Client: The target is an Enkurin domain-containing protein from Stentor coeruleus, possibly just one domain of it, and the binder is an antibody Fv.

Target: MNSRNREVKTFSNIPATRSSINRLETEVKKLRKELDSLIALKIYKPDEVRNTDAHAIEELRHLIETKESTILQLKLML

Starting design: VH: EVQLVESGGGLVQPGRSLRLSCAASGFTFSSYEMHWVRQAPGKGLEWVSGISRYGGTTDYADSVKGRFTISRDNAKNSLYLQMNSLRAEDTALYYCAKEGYDDINFFPYFDYWGQGTLVTVSS VL: DIQMTQSPSSLSASVGDRVTITCRASQSIDDELNWFQHKPGKAPKLLIYGASNLQSGVPSRFSGSGSGTDFTLTISSLQPEDFATYYCQQTGGSPPYTFGQGTKLEIK

The two are predicted to dock like this:
Amino acid sequence: MNSRNREVKTFSNIPATRSSINRLETEVKKLRKELDSLIALKIYKPDEVRNTDAHAIEELRHLIETKESTILQLKLML
Amino acid sequence: EVQLVESGGGLVQPGRSLRLSCAASGFTFSSYEMHWVRQAPGKGLEWVSGISRYGGTTDYADSVKGRFTISRDNAKNSLYLQMNSLRAEDTALYYCAKEGYDDINFFPYFDYWGQGTLVTVSS
Amino acid sequence: DIQMTQSPSSLSASVGDRVTITCRASQSIDDELNWFQHKPGKAPKLLIYGASNLQSGVPSRFSGSGSGTDFTLTISSLQPEDFATYYCQQTGGSPPYTFGQGTKLEIK
Repeated sequence: MNSRNREVKTFSNIPATRSSINRLETEVKKLRKELDSLIALKIYKPDEVRNTDAHAIEELRHLIETKESTILQLKLML
Repeated sequence: EVQLVESGGGLVQPGRSLRLSCAASGFTFSSYEMHWVRQAPGKGLEWVSGISRYGGTTDYADSVKGRFTISRDNAKNSLYLQMNSLRAEDTALYYCAKEGYDDINFFPYFDYWGQGTLVTVSS
Repeated sequence: DIQMTQSPSSLSASVGDRVTITCRASQSIDDELNWFQHKPGKAPKLLIYGASNLQSGVPSRFSGSGSGTDFTLTISSLQPEDFATYYCQQTGGSPPYTFGQGTKLEIK
């Protein structure tokens, strides 16, 4: 009987599966493109930058760093 | 209360252009990815396009790629769809949809939708 | 692109019936499957996300199950307000996020 032969480990309540890792990698890629977009706006169209956009740059940097660390941990648990 | 209100639909001839708008309220618009989904008469739902929080990532269904452009203006809490080179098969009710966000679940789900705006492309 | 096939395309049922709608993906999408209810003249409504998670405010008579390629939406005791068209949607990977063709649930 081989209904289920493995339990999925978790890190920070995220399952250590290829699917979760792929979703996180995709999100990090999107977040980096967003960060690049805000940085480019700051360089080439500074009059359109709002205070909330400057805060978003710092939020994106922190979020990316956290998600990259999580991806590493999930990969180690495979 | 989350509200999404689409506008800009109408009757247009093939080859012409139309711009849809979606006015958002009741949530922090810049914190969420946004999508357009359409439904042709007598047909099911079709995902059309998506845009990240600040426009760093945009994606399109193959059927509209190169003709439609998604954009957003976070200062105006508004999502847009520029539709160029319209075809009869673009006739549909166009919905604006908000992607949910969850620090633990990292897959897209569309938790709130507008009522739609009708686009008819006919000679 | 990932193709989603719903079954049946339509069905008739009575209030109080147990109803099952299935959705099959052309390749594994793990648990990245959402279910929506759509009534004419209204916005689509999210019922289930991630195959089995009940959206807030959705009655507990709705449930979802499955993983990989085969998924099921179940309504345990059909109510008058449940007559609608139901759609599954996959988000297993990158866009496009394709929908099934829909299942129209009608009153018998």

How does this design sit?

Consultant: It lies mainly against helices. Binder residues carry HC or LC, for heavy or light chain, and unmarked residues are the target's. Numbering is sequential along each chain.

In CDR-H2, HC Ser52 and HC Arg53 hydrogen-bond with Glu34, while HC Tyr54 rests against Glu34, Ala56 and Leu60. In CDR-H3, HC Ile104 meets Asn13, HC Phe106 covers Arg23 and Leu24, and HC Phe107 leans on Arg23. Salt bridges join HC Glu33 to Lys30 and LC Asp31 to Arg23.

All structures and binding effects here are computed and would need confirming by experiment. Each trial is compared with the template, the best design so far.

Client: What does HC Y54L with LC D31E do?

Consultant: It ranks worse, so the template stays. Leucine replaces the ring lying against Glu34, Ala56 and Leu60, and glutamate lengthens the side chain paired with Arg23. The variant cannot be placed reliably, so its contacts are unknown.

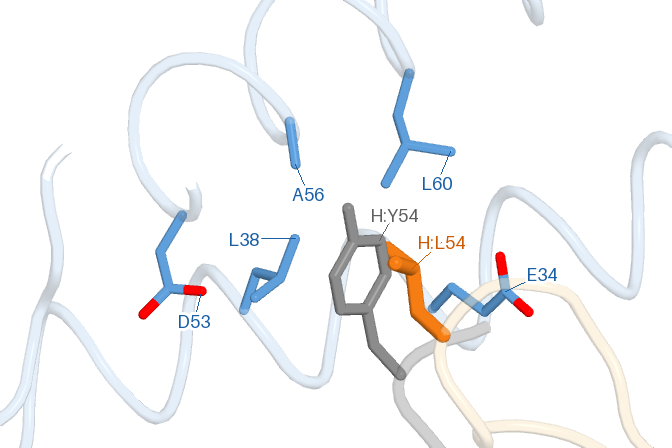
HC Y54L near target Glu34, Ala56 and Leu60, with the old side chain gray, the new one orange and target residues blue. These views use one predicted model apiece and draw its polar contacts as dashes; the text follows the consensus of the predictions, so the two can differ.

Client: And HC G55R?

Consultant: It is predicted to bind more tightly and becomes the template. This CDR-H2 glycine has no stable contact. Arginine forms a salt bridge with Asp53, hydrogen-bonds to the backbone of Glu48 and uses its own backbone to bond with Glu34. It also lies against Arg50, where the neighboring acid probably offsets the like charges. Elsewhere, HC Thr57 gains contact with Glu34, and HC Arg72 a backbone hydrogen bond to Arg50.

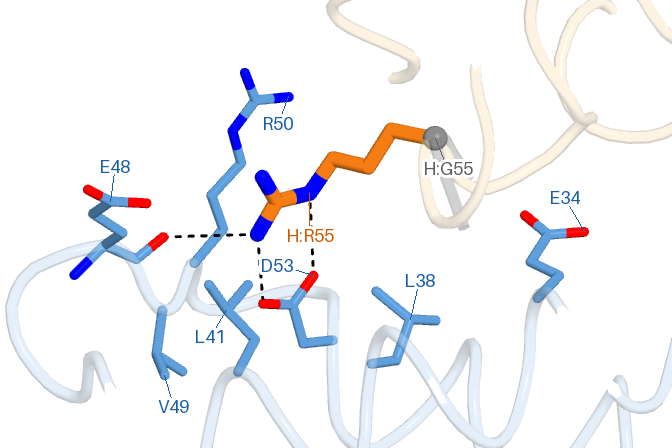
HC G55R near target Glu34, Glu48, Arg50 and Asp53, with the old binder laid onto the new pose.

Client: How about HC Y54F/Y101F/P108Y?

Consultant: This ranks far better and is carried forward. HC Phe54 keeps the tyrosine's contacts with Glu34, Ala56, Glu59 and Leu60, so the hydroxyl seems dispensable. In CDR-H3, HC Phe101 gives up a hydrogen bond to Lys67, while HC Tyr108 lies against Glu27 and hydrogen-bonds to it, where proline had no lasting contact. HC Arg53 also reaches Leu63. The new tyrosine plausibly contributes, but no edit is isolated.

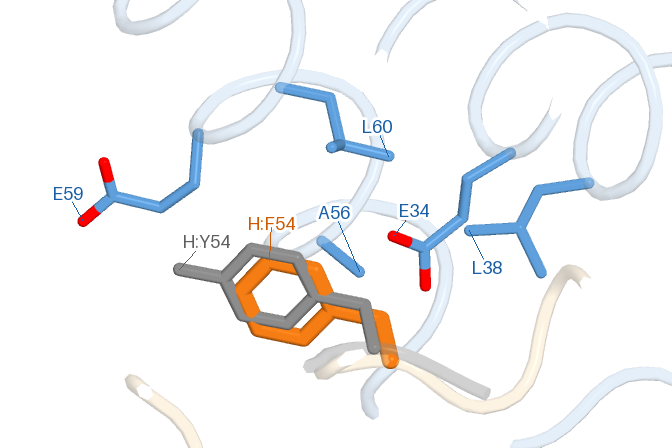
HC Y54F beside target Glu34, Ala56, Glu59 and Leu60.

Client: What about HC S52T/R55W/E99D with LC G93S?

Consultant: It underperforms badly in silico and is dropped. No dependable pose emerges. Tryptophan cannot reproduce the salt bridge from HC Arg55 to Asp53. The other edits alter HC Ser52 at Glu34, shorten HC Glu99, which pairs with Lys30, and enlarge LC Gly93 near Thr26. Any of them could contribute.

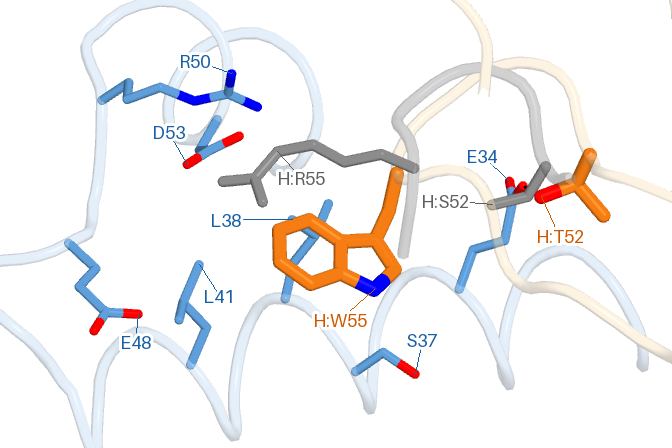
HC S52T/R55W near target Glu34, Glu48, Arg50 and Asp53.

Client: How does HC R53I/F54S/T57S fare?

Consultant: It is expected to reduce affinity greatly, and the template stands. There, HC Arg53 pairs with Glu27 and touches Leu63, HC Phe54 covers Ala56 and Leu60, and HC Thr57 meets Lys33 and Glu34. Removing both a charge and a ring probably strips CDR-H2 of support, though the variant's placement is too uncertain to show it.

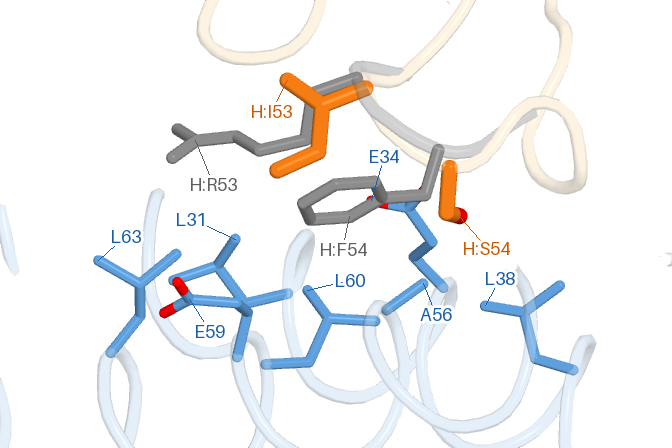
HC R53I/F54S near target Glu34, Leu60 and Leu63, with the variant laid onto the earlier pose.

Client: And HC F106L/F107G with LC D31T?

Consultant: This ranks far worse and is set aside. HC Leu106 still reaches Ser20 and Leu24 and adds Arg23, but HC Gly107 only grazes the arginine that its predecessor's ring lay against. LC Thr31 trades the salt bridge to Arg23 for hydrogen bonds. That arginine may prefer an aromatic face and a negative charge beside it.

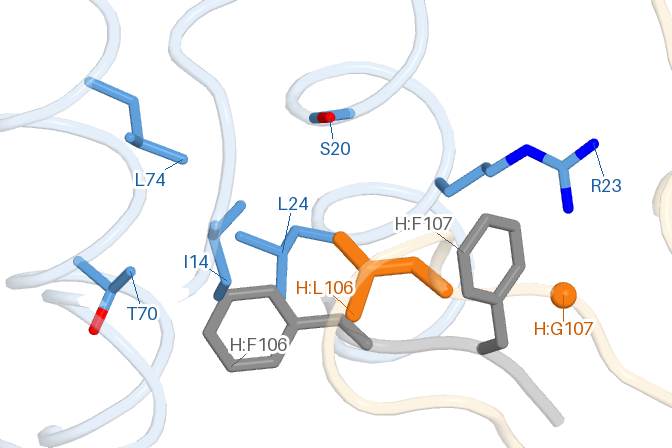
HC F106L/F107G beside target Ser20, Arg23 and Leu24.

Client: What comes of HC R53K/D59S/F106L with LC D31N?

Consultant: It is predicted to bind much more weakly, so nothing is kept. Lysine retains the charge facing Glu27 but changes its reach, leucine replaces the ring at Ser20 and Leu24, and asparagine neutralizes the partner of Arg23. HC Asp59 has no regular contact to lose. Without a trustworthy pose, the cause stays open.

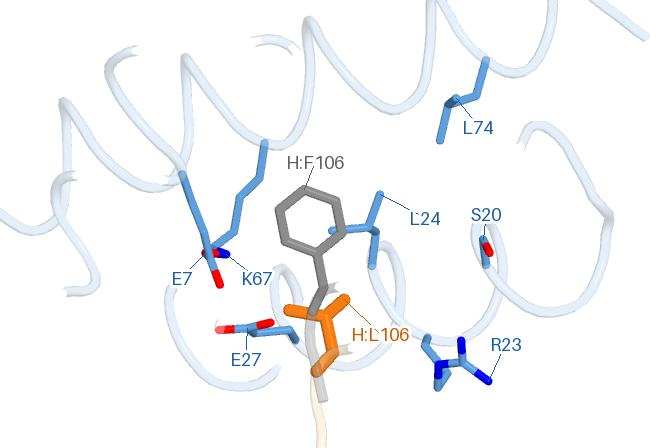
HC F106L near target Ser20, Arg23, Leu24 and Leu74.

Client: What does HC G56S/E99K give?

Consultant: It outperforms the template in silico and replaces it. In CDR-H2, HC Ser56 keeps a backbone bond to Glu34 and adds a side-chain hydrogen bond and close contact there. HC Asn105 gains a backbone bond to Ser20, while some other CDR-H2 contacts lapse. HC Lys99 turns a salt bridge with Lys30 into a meeting of like charges, so its contacts do not explain the gain.

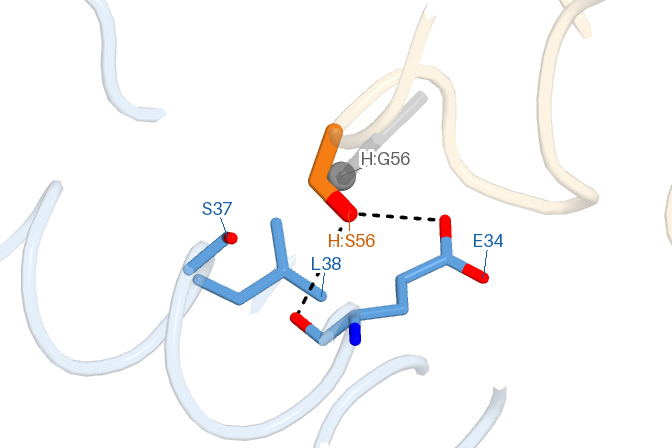
HC G56S beside target Glu34, Ser37 and Leu38.

Client: And HC R55K/F106S?

Consultant: The pair is predicted to weaken binding sharply and is discarded. HC Phe106 now lies among Ser20, Leu24, Thr70 and Leu74, a surface that small, polar serine would probably cover poorly. Lysine also offers fewer hydrogen-bond donors than arginine toward Glu48 and Asp53. Both are inferences, since the variant has no reliable placement.

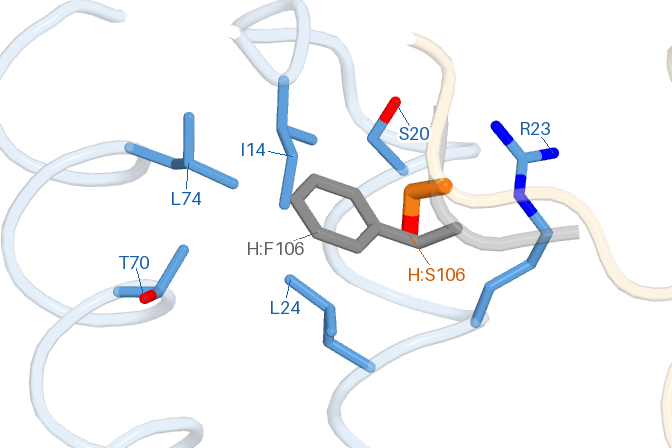
HC F106S among target Ser20, Leu24, Thr70 and Leu74.

Client: How about HC E33D/S56G?

Consultant: It ranks far worse, leaving the template unchanged. In CDR-H1, HC Asp33 loses the salt bridge to Lys30, presumably because it is shorter, and HC Gly56 merely brushes Ser37. HC Arg53 also loses its bridge to Glu27, and HC Phe54 and HC Arg55 their backbone bonds to Glu34, suggesting that much of CDR-H2 loosens.

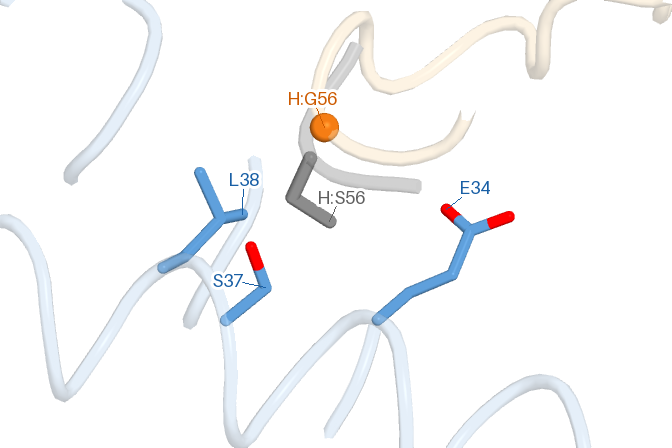
HC S56G beside target Glu34, Ser37 and Leu38.

Client: What about HC S52F/R55Q with LC G93E/Y97E?

Consultant: This is expected to reduce affinity substantially and is not kept. Bulky HC Phe52 spreads over Glu27, Lys30, Leu31 and Glu34 but cannot make serine's hydrogen bond, and the binder shifts. HC Gln55 loses Glu48, Arg50 and Asp53. Neither new CDR-L3 glutamate holds a contact, and the bond from LC Tyr97 to Lys30 disappears. A new bridge from LC Glu32 to Arg23 evidently does not compensate.

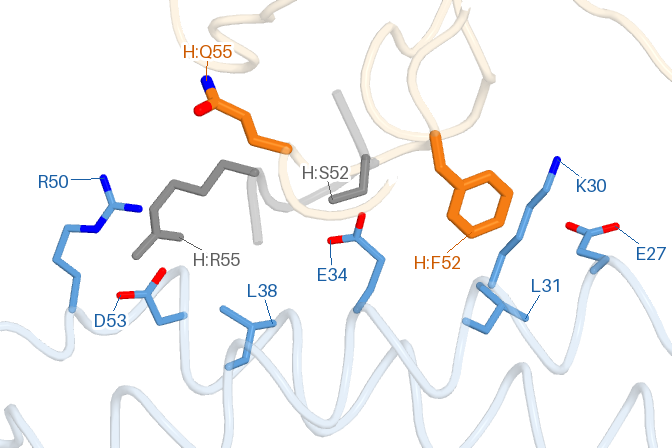
HC S52F/R55Q near target Glu27, Lys30, Glu34 and Asp53.

Client: And HC S56G/F106L?

Consultant: It underperforms in silico, so the template holds. HC Gly56 makes backbone bonds to Glu34 and Ser37 but has no hydroxyl to offer. HC Leu106 contacts Ile14, Ser20, Arg23 and Leu24 while losing Thr70 and Leu74, and HC Tyr108 no longer rests against Glu27. Either smaller side chain could be responsible.

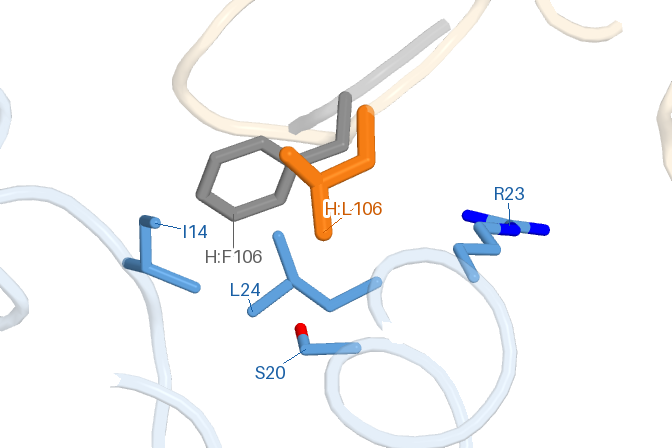
HC F106L near target Ile14, Ser20, Arg23 and Leu24, with the old binder laid onto the new pose.

Client: How does HC F54I/R55K with LC D31L/G93N do?

Consultant: It is predicted to bind far more weakly and is dropped. Its pose is unresolved, but the edits remove the ring at Ala56 and Leu60, the arginine at Asp53 and the acid at Arg23, and enlarge a glycine near Thr26 and Lys30. Several anchors are probably disturbed together.

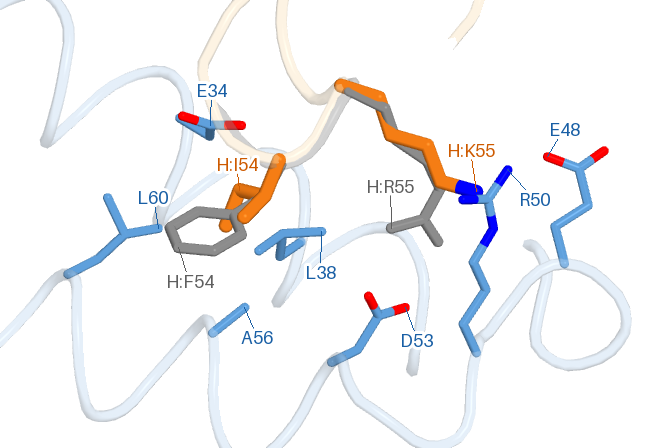
HC F54I/R55K near target Glu34, Asp53 and Leu60, with the variant laid onto the earlier pose.

Client: What does HC D103E with LC E32V do?

Consultant: It is expected to enhance affinity and becomes the template. In CDR-H3, HC Asp103 has no stable partner, whereas glutamate, one carbon longer, forms a salt bridge with Lys67. In CDR-L1, LC Val32 touches Arg23, as the glutamate did. The added reach is a plausible explanation, though the edits are not separated and CDR-H2 contacts also rearrange.

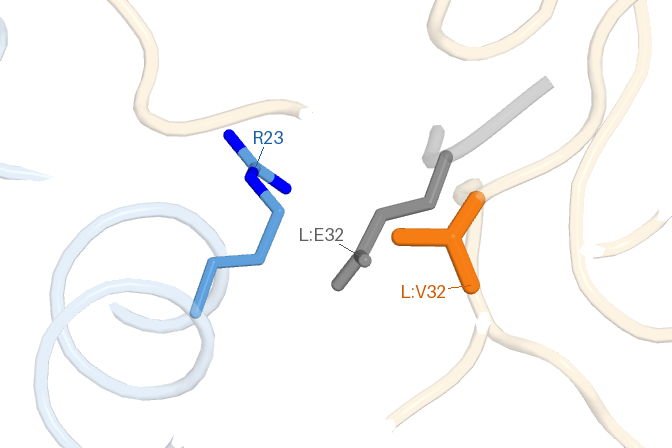
LC E32V beside target Arg23.

Client: And HC T57I with LC P95L?

Consultant: It ranks about the same, so the template stays. HC Ile57 keeps threonine's contact with Lys33 and adds Glu34, while HC Ser56 rearranges its hydrogen bonds and LC Asp30 loses one to Ser19. LC position 95 has no steady contact either way. The gains and losses may cancel.

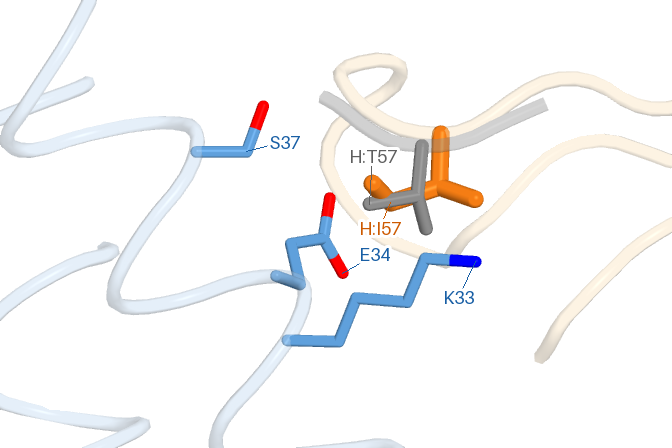
HC T57I beside target Lys33, Glu34 and Ser37.

Client: What about HC F54Y/F107Y?

Consultant: This is predicted to weaken binding greatly and is rejected. Both rings stay engaged and gain hydrogen bonds, HC Tyr54 to Glu59 and HC Tyr107 to Arg23. However, HC Arg55 loses its backbone bond to Glu34, and HC Glu103 its bridge to Lys67. Accommodating the hydroxyls and shedding their water may cost more than the new bonds return.

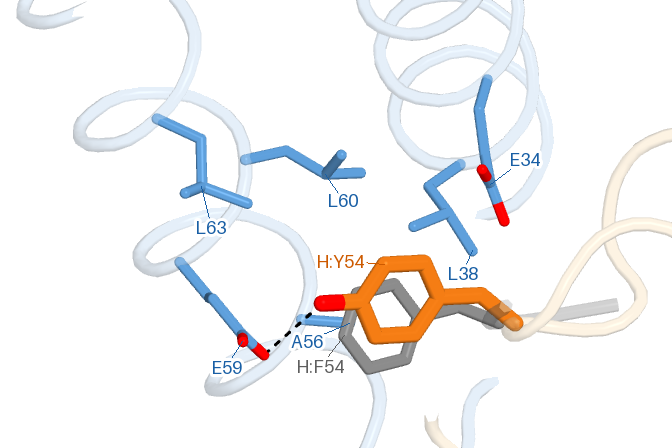
HC F54Y near target Glu34, Ala56, Glu59 and Leu60.

Client: How does HC T57I/N105L/Y109K with LC D30S fare?

Consultant: It ranks better and is adopted. HC Ile57 lies along Lys33, Glu34 and Ser37, HC Leu105 adds a nonpolar contact with Pro15 while keeping the backbone bond to Arg23, and HC Phe54 gains Leu38. HC position 109 still has no stable partner, and LC Ser30 gives up the bond to Ser19. Broader nonpolar contact may explain the gain, but HC T57I brought no advance in its earlier pairing, so credit is uncertain.

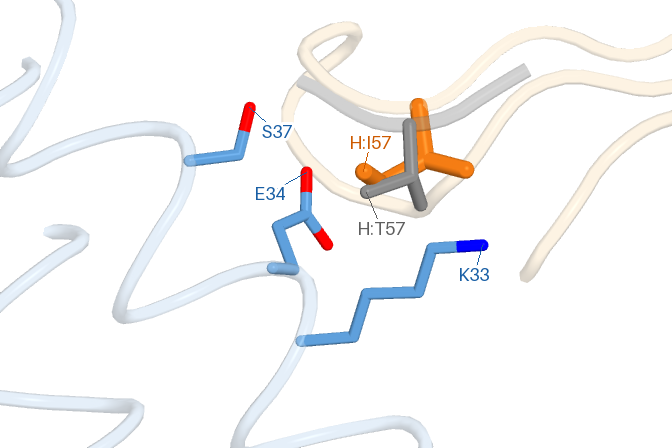
HC T57I near target Lys33, Glu34 and Ser37.

Client: And HC L105I/F106H?

Consultant: It underperforms in silico and is not kept. HC Ile105, branched closer to the backbone, loses Pro15. The more polar HC His106 retains Leu24 and a backbone bond to Arg23 but loses Ile14 and Ser20, and HC Ile104 leaves Asn13. CDR-H3 appears to cover this surface less well.

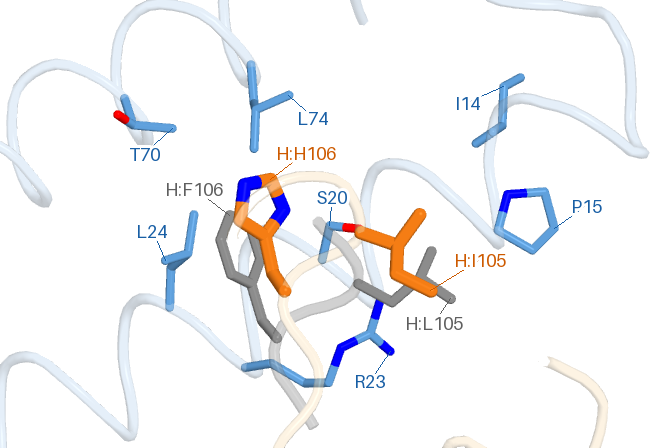
HC L105I/F106H near target Ile14, Pro15, Ser20 and Leu24.

Client: Which design is best overall?

Consultant: The one carrying HC Y54F/G55R/G56S/T57I/E99K/Y101F/D103E/N105L/P108Y/Y109K and LC D30S/E32V. It ranks far better than the start, and its interface is predicted with confidence.

Final design: VH: EVQLVESGGGLVQPGRSLRLSCAASGFTFSSYEMHWVRQAPGKGLEWVSGISRFRSITDYADSVKGRFTISRDNAKNSLYLQMNSLRAEDTALYYCAKKGFDEILFFYKFDYWGQGTLVTVSS VL: DIQMTQSPSSLSASVGDRVTITCRASQSISDVLNWFQHKPGKAPKLLIYGASNLQSGVPSRFSGSGSGTDFTLTISSLQPEDFATYYCQQTGGSPPYTFGQGTKLEIK

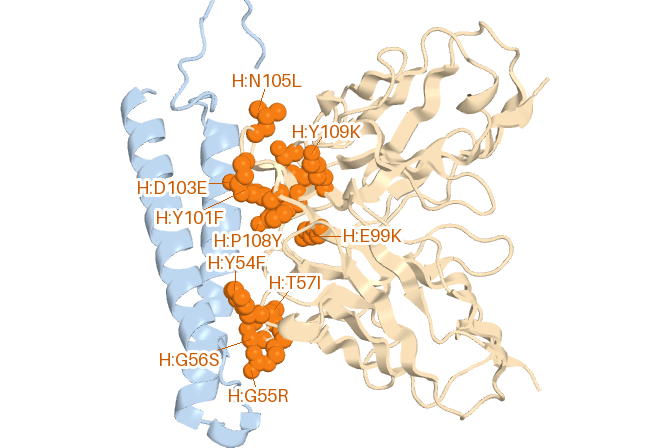
The whole final complex, with the target pale blue, the binder pale orange and side chains that differ from the start as orange spheres.

Client: What does this target want from a binder?

Consultant: In CDR-H2, the predictions favor small hydrogen-bonding side chains around Glu34, namely HC Ser52 and HC Ser56, with the nonpolar ring of HC Phe54 against Leu38, Ala56 and Leu60. They favor a long, positive HC Arg55 reaching Glu48 and Asp53, the only gain traced to a single edit.

In CDR-H3, they favor nonpolar cover from HC Leu105 at Pro15 and from phenylalanines at HC 101, 106 and 107 around Arg23 and Leu24, with HC Tyr108 bonding to Glu27. Charged partners need enough reach: HC Glu33 to Lys30, HC Arg53 to Glu27, HC Glu103 to Lys67 and LC Asp31 to Arg23.

They disfavor designs that shrink the rings at HC 54, 106 and 107 or make them more polar, enlarge HC Ser52, replace HC Arg55, or shorten or neutralize those charged partners. These warnings all come from combined edits, so each position's share remains uncertain.